The target is a DUF4166 domain-containing protein from Gammaproteobacteria.

Target sequence: MNRRKPCSCFRKLLSLNVLPAQEITMTSNIVKNWFANDFSKLAPELQALHQYGGKLVGKVDVVLGTGIAGILGKRLQAKLNLPPVGTNDLCVTISHSDVGLHWDRKFNNTTEMKSTFEPIKTIKDGYWIEKTGPLQMKLTVDIKDHGWYWRCLSFSLFGVLLPVWMFPKSKAYKYIEEGGYKFYVGFEAPVIGLLLSYSGTLQKQ

Starting nanobody, numbered sequentially along the chain: QVQLVESGGGLVQAGGSLRLSCAASGFTDTIKKMAWYRQAPGKEREWVAAIYTEDDYTKYADSVKGRFTISRDNAKNTVYLQMNSLKPEDTAVYYCYVRTYSDYWGQGTQVTVSA

Backbone model:
């Protein structure tokens, strides 16, 4: 009778989507390849997490804007399947496939928000395509103080292109501080201000 | 209403070539990505090649780089996979894939590469 469940640990080490053929998986990392020479500028923990995947657990704080911004923010909260305003539990499973990077978020062990990120070309002349529910975004990355700062180039909702000014530039970011994985995602509109943000600190499992 | 029709599969000797076609019709939303996947018996479906319609950027799985070429005809919403230097390991059902903000799959076409 096995007290340890090697199948679970074994499954994390040997994802069929990550290792479809032993002869090719070690030479091709889609995240590292997109950053090219700039990958080494990221904090080592960010490099490892995005190259090999992993699991992050911790808390997320969901914040709405005030007034009209809060009303719009609450509609966006529902469309993104975010948990209630305030502090919630968050577990993120990060994995790879041949075509992209996968971020599977689970809030309060119940509600899921899944994102896929497909790299196009490289950091010099390319971008990432993110798909999260009905949202699709074209993103690039600024590296700042060894952190990863998303910059939105365009986005659409249900296939309709929306003005990029509705989503903040450099307001979706992640970095390492005191051994913790810190992140922020905010949605702002000009004049109106913050619609919605979620942020927190996660630890690698 | 939406249809993906694959053609061009068949039997070929190792070292030979085949060209797969997939005609996409009935789409009301802008097609953003077209791709080919394949599934060999007893294996999971795996990605082979993709083309992104905004700039015709192409990507290939390492196992087919240099041998396979993905292309498309913008006017006809048709994607092609030129497969050269075929190996027995390339034997699989090949599926056409199209993405708008939703995912669409073809029925598949069999490619068999004999030794």
């Amino acid at each position: 009778m096995n007290r340890r469940k090697p199948c679970s640990c074994f499954r994390k080490l040997l994802s069929l989507n990550v290792l479809p053929a032993q002869e090719i998986t070690m030479t091709s990392n889609i995240v590292k390849n997109w950053f090219a020479n700039d990958f080494s500028k990221l904090a080592p923990e960010l490099q490892a997490l995005h190259q090999y995947g992993g699991k992050l657990v911790g808390k997320v704080d969901v914040v709405l804007g005030t007034g009209i911004a809060g009303i719009l923010g609450k509609r966006l909260q529902a469309k993104l399947n975010l948990p209630p305003v305030g502090t919630n539990d968050l577990c993120v499973t990060i994995s790879h496939s041949d075509v992209g990077l996968h971020w599977d978020r689970k809030f309060n062990n119940t509600t899921e928000m899944k994102s896929t990120f497909e790299p196009i070309k490289t950091i010099k002349d390319g971008y990432w395509i993110e798909k999260t529910g009905p949202l699709q975004m074209k993103l690039t990355v600024d590296i700042k103080d060894h952190g990863w700062y998303w910059r939105c180039l365009s986005f659409s909702l249900f296939g309709v292109l929306l003005p990029v000014w509705m989503f903040p530039k450099s307001k979706a970011y992640k970095y390492i501080e005191e051994g913790g994985y810190k992140f922020y995602v905010g949605f702002e509109a000009p004049v109106i201000g913050l619609l919605l943000s979620y942020s927190g600190t996660l630890q690698k499992q | 209403q939406v249809q993906l029709v694959e053609s061009g599969g068949g039997l070929v000797q190792a070292g030979g070539s085949l060209r797969l076609s997939c005609a996409a019709s009935g789409f009301t939303d802008t097609i953003k990505k077209m791709a080919w996947y394949r599934q060999a018996p007893g294996k999971e479906r795996e990605w082979v090649a993709a083309i992104y319609t905004e700039d015709d950027y192409t990507k290939y799985a390492d196992s087919v780089k240099g041998r396979f070429t993905i292309s498309r005809d913008n006017a006809k919403n048709t994607v092609y996979l030129q497969m050269n230097s075929l190996k027995p390991e390339d034997t699989a059902v090949y599926y056409c894939y199209v993405r708008t903000y939703s995912d669409y799959w073809g029925q598949g076409t069999q490619v068999t590469v004999s030794a």

Every structure and effect on binding described here was computed rather than measured.

## Step 1: E54L

With E54L included, the binder was predicted to fall far short of the working design, at this point the starting nanobody. E54, in CDR2, had formed a salt bridge with the target's K138, and the variant could not be placed reliably on the target. Leucine offers a lysine neither charge nor a hydrogen-bond acceptor, a likely reason for the loss.

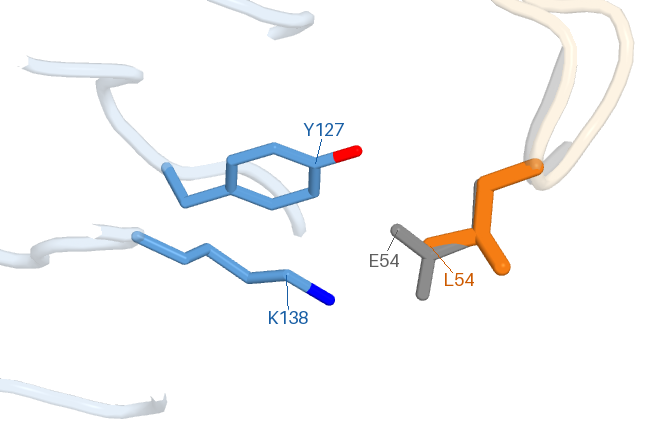
E54L laid onto the earlier pose near target Y127 and K138, with the old side chain gray, the new one orange and target residues blue. Throughout, dashed lines are the polar contacts of just the one model drawn; the discussion ignores those that don't recur across predictions.

## Step 2: Y101N

There was reason to expect that Y101N left binding about as strong as before. In CDR3, Y101 had rested against the target's F158 and G159 and made a backbone hydrogen bond to its K131. Asparagine kept the packing but lost that bond, so neither the ring nor the bond seemed essential. Tyrosine stayed.

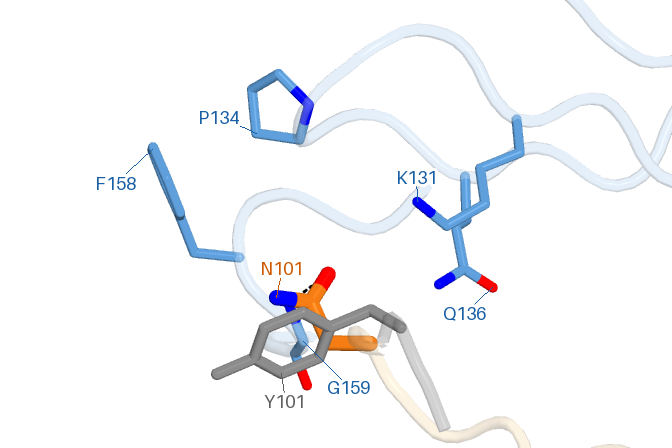
Y101N with target K131, P134, F158 and G159.

## Step 3: Y57H

Y57H gave a much looser predicted binder than the working design. This CDR2 tyrosine had lain against the target's I120 and K121, hydrogen bonding to the K121 backbone. With histidine, no trustworthy pose emerged. The smaller, more polar ring may cover that surface poorly.

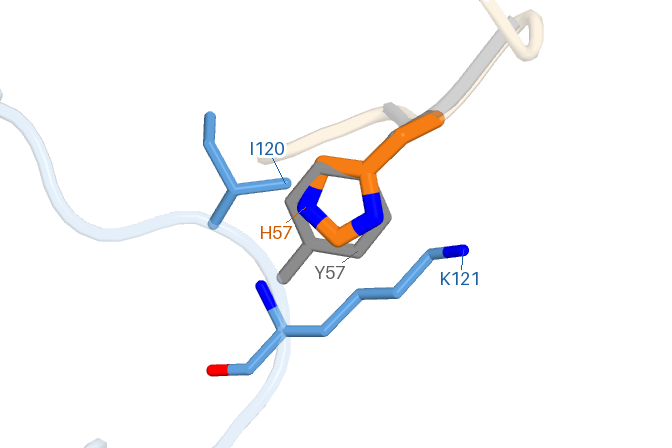
Y57H laid onto the earlier pose beside target I120 and K121.

## Step 4: R99F

R99F sharply weakened predicted binding. R99, in CDR3, had been paired with the target's E118, and the variant had no convincing binding mode. Phenylalanine cannot neutralize a carboxylate or donate hydrogen bonds to it, so the salt bridge was probably important.

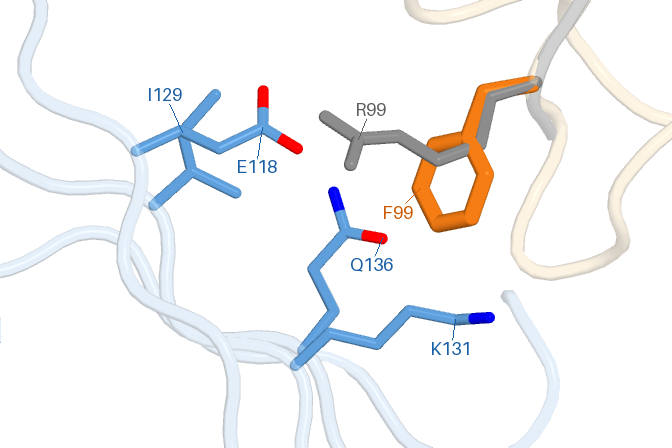
R99F laid onto the earlier pose near target E118, I129, K131 and Q136.

## Step 5: D29L

With D29L in place, the binder was expected to outbind the working design. D29, in CDR1, had made no lasting contact with the target. Leucine grazed the target's G159, and the binder's Y101 gained packing against target P134. These were small additions, and removing a charge near a nonpolar loop may have mattered more. D29L was carried forward.

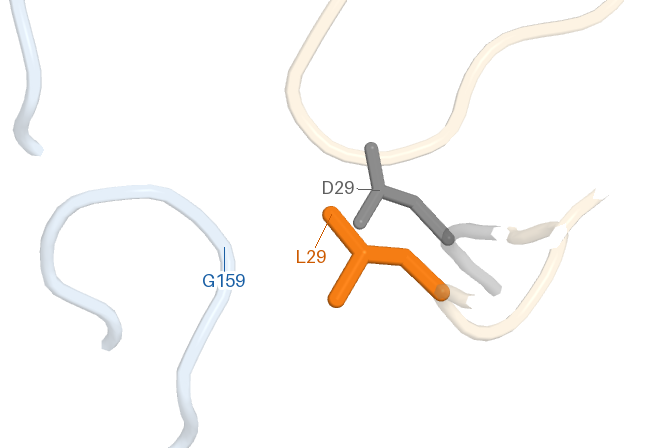
D29L beside target G159.

## Step 6: K32D

The prediction for K32D was stronger binding. The CDR1 lysine had only brushed the target's Q136 and S156, whereas aspartate formed a hydrogen bond with Q136. A short acceptor plausibly suits that glutamine better than a long, flexible cation, particularly on a face that also carries target K131 and K138. K32D joined D29L in the working design.

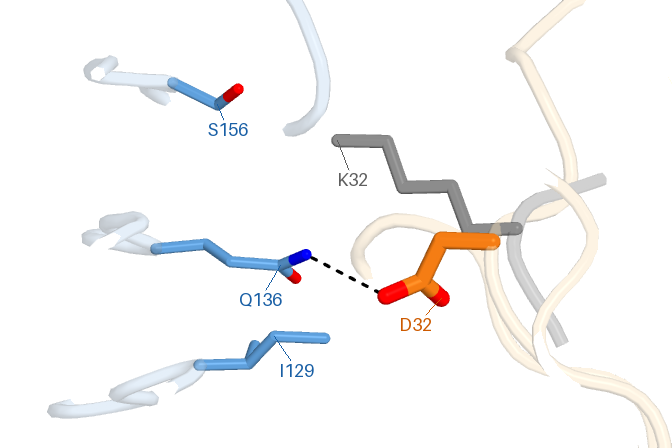
K32D with target I129, Q136 and S156.

## Step 7: Y101F

Y101F produced a binder predicted to be about as tight as the working design, and it was not adopted. Phenylalanine retained the backbone hydrogen bond to the target's K131 and the packing against P134 and F158, losing only G159. As with asparagine, this suggested that the tyrosine hydroxyl contributed little.

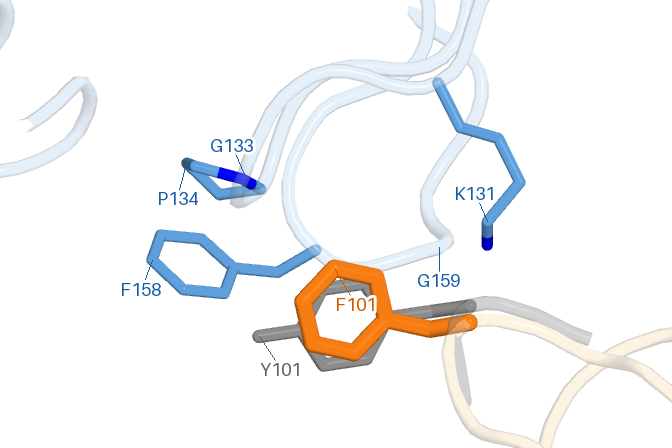
Y101F with target K131, P134, F158 and G159.

## Step 8: Y52T

Y52T severely weakened modelled binding. From CDR2, Y52 had hydrogen bonded to the target's E118 while pressing against E118, I120 and I129. With threonine, the binder's placement became uncertain. Threonine also has a hydroxyl, but presumably lacks both the reach to deliver it and the surface to cover the two isoleucines.

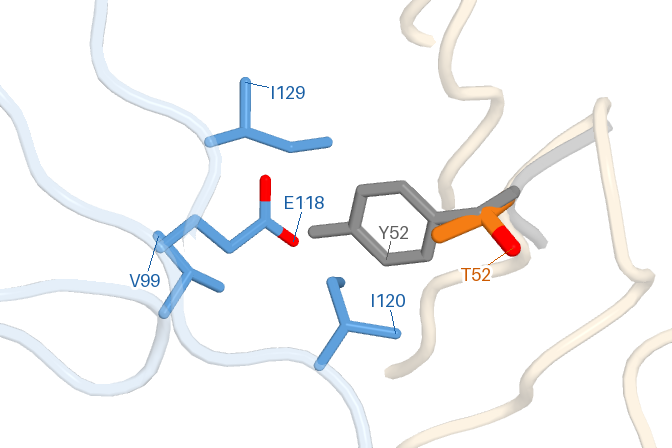
Y52T with target V99, E118, I120 and I129.

## Step 9: E54D

Carrying E54D, the binder was predicted to track the working design closely. Aspartate, though one methylene shorter, preserved the salt bridge with the target's K138. The flexible lysine could probably accommodate either length. Glutamate was retained.

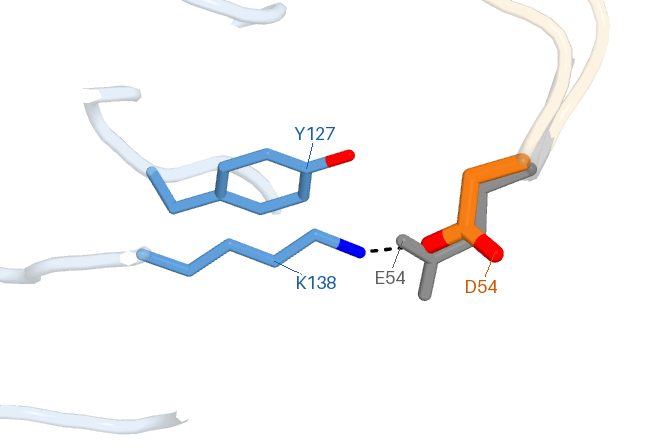
E54D with target Y127 and K138.

## Step 10: D55Y

D55Y was expected to make binding weaker. In CDR2, it exchanged a salt bridge with the target's K121 for packing against target Y127. The binder's E54 also gained a hydrogen bond to Y127, while its Y101 lost contact with target P134. The new contacts apparently did not repay the loss of the charge pair.

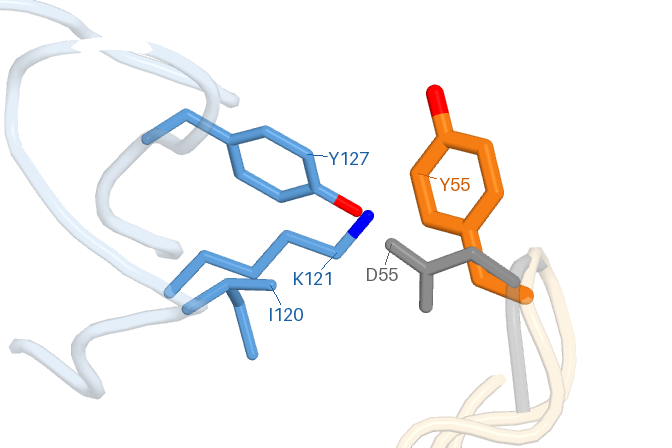
D55Y with target I120, K121 and Y127.

## Step 11: Y57S

Y57S yielded a looser predicted binder than the working design. Serine hardly reached the target's I120 and K121, where tyrosine had packed, and new packing of the binder's E54 against target K138 did not compensate. Both replacements at this position pointed to a need for tyrosine's broad ring. The contacts did not explain why serine cost less than histidine, although the working design had changed in between.

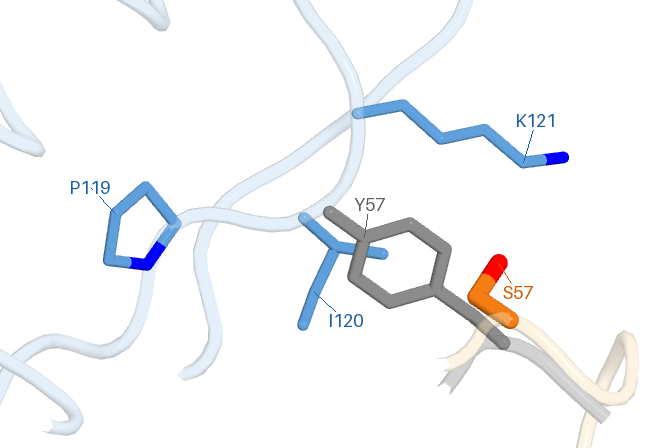
Y57S with target P119, I120 and K121.

## Step 12: E54Q

E54Q had no clear effect on predicted binding, and glutamate stayed. Glutamine replaced the salt bridge to the target's K138 with a hydrogen bond. Since glutamate, aspartate and glutamine all served and leucine did not, the requirement seemed to be an oxygen that accepts a hydrogen bond, with full charge optional.

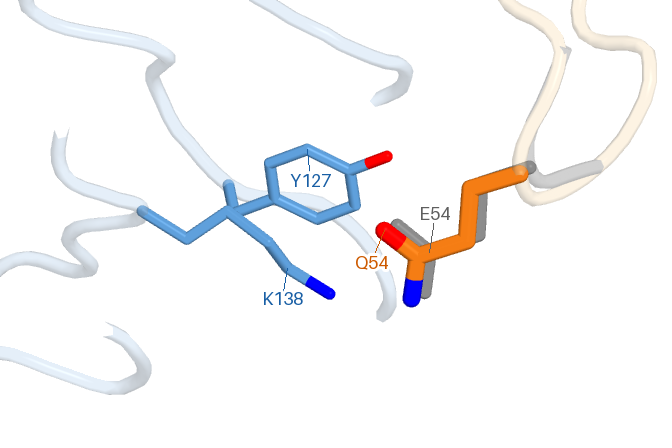
E54Q with target Y127 and K138.

## Step 13: L29S

With L29S, the binder was expected to stay level with the working design. Leucine had by now settled against the target's G159. Serine only skimmed G159 and F158, and the binder's Y101 lost its packing on target P134. The earlier gain at position 29 therefore probably owed more to removing aspartate than to adding a hydrophobic group. Leucine remained.

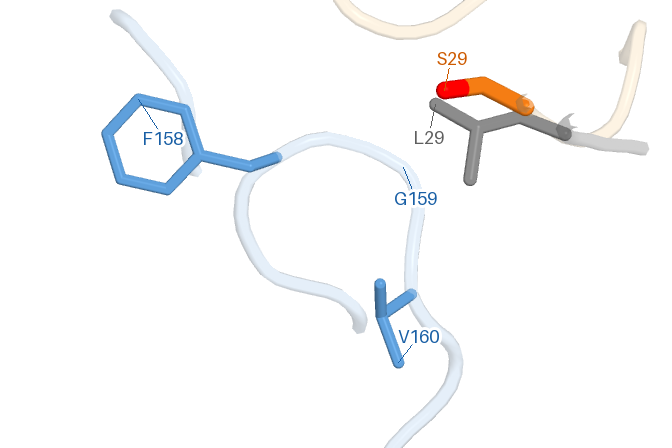
L29S with target F158, G159 and V160.

## Step 14: D32W

There was reason to expect weaker binding from D32W. Tryptophan packed against the target's I129 and Q136 but gave up the hydrogen bond to Q136. The binder's Y52 lost contact with I129, while its E54 gained a hydrogen bond to target Y127. The indole may have crowded Y52, and like the original lysine, it seemed to fit less well than a compact acceptor.

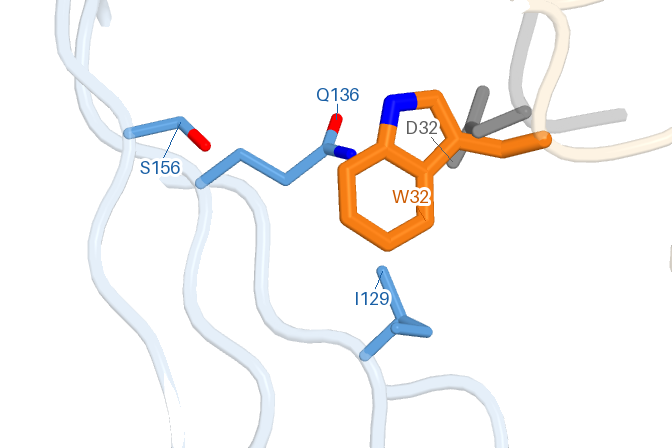
D32W with target I129, Q136 and S156.

## Step 15: K33S

K33S gave a far looser binder than the working design in the prediction. This CDR1 lysine had formed a salt bridge with the target's E118, whereas serine held no stable contact. The binder's K59 took up a salt bridge with E118, but its D32 lost the hydrogen bond to target Q136. A nearby lysine was apparently no substitute for one at position 33.

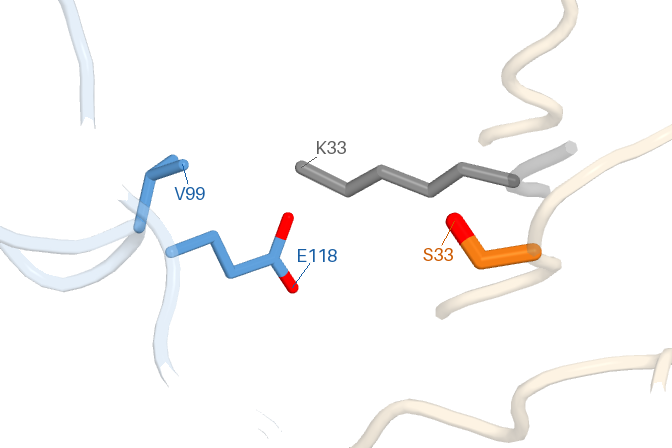
K33S with target V99 and E118.

## Step 16: S102L

S102L improved predicted binding and was carried forward. Neither serine nor leucine at this CDR3 position made sustained contact with the target, and the only change elsewhere was that the binder's Y101 no longer packed against target P134. The contacts did not explain the gain, though an effect on the loop's conformation is possible.

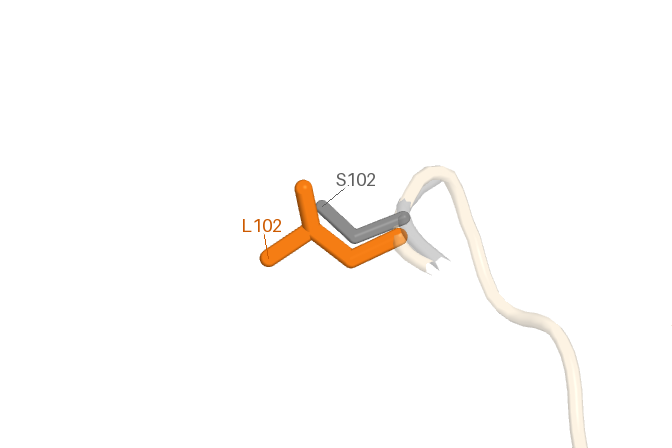
S102L, with no target residue close enough to be drawn.

## What the target asks of a binder

The best design overall was D29L+K32D+S102L, predicted to bind far more strongly than the starting nanobody, with a confidently modelled interface.

Final sequence: QVQLVESGGGLVQAGGSLRLSCAASGFTLTIDKMAWYRQAPGKEREWVAAIYTEDDYTKYADSVKGRFTISRDNAKNTVYLQMNSLKPEDTAVYYCYVRTYLDYWGQGTQVTVSA

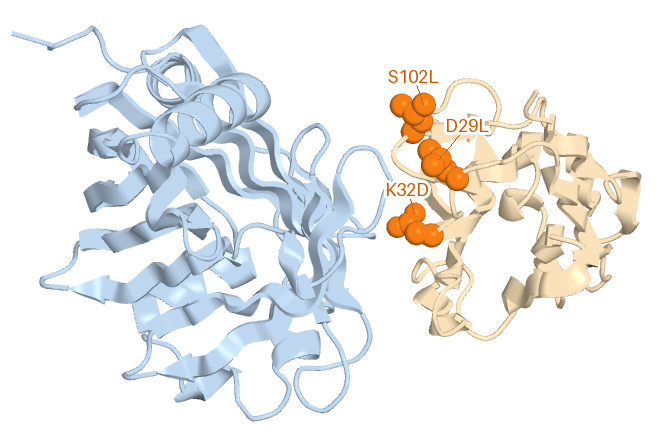
The whole final complex, with the target pale blue, the binder pale orange and the side chains that differ from the start as orange spheres.

The predictions favored a binder organized around the target's E118, with positive side chains at binder positions 33 and 99 and a hydrogen bond from Y52. They also favored tyrosines at 52 and 57 to cover the target's strand residues I120, I129 and neighboring K121. Around this core, the preferred binder residues were polar: aspartate at 32 for target Q136, an acid or glutamine at 54 for K138, and aspartate at 55 for K121. The binder's W47 lay against target D98 and V99, and its K59 bonded to the backbone of target V99 and P119, but neither was varied.

There was more latitude at binder position 101, which accepted tyrosine, phenylalanine or asparagine, and at 29, where leucine and serine did about equally well and aspartate was best avoided. Leucine was favored at 102 for no evident structural reason. The predictions argued against removing either positive partner of E118, shrinking either CDR2 tyrosine, or trading the polar contacts at 32, 54 and 55 for hydrophobic bulk.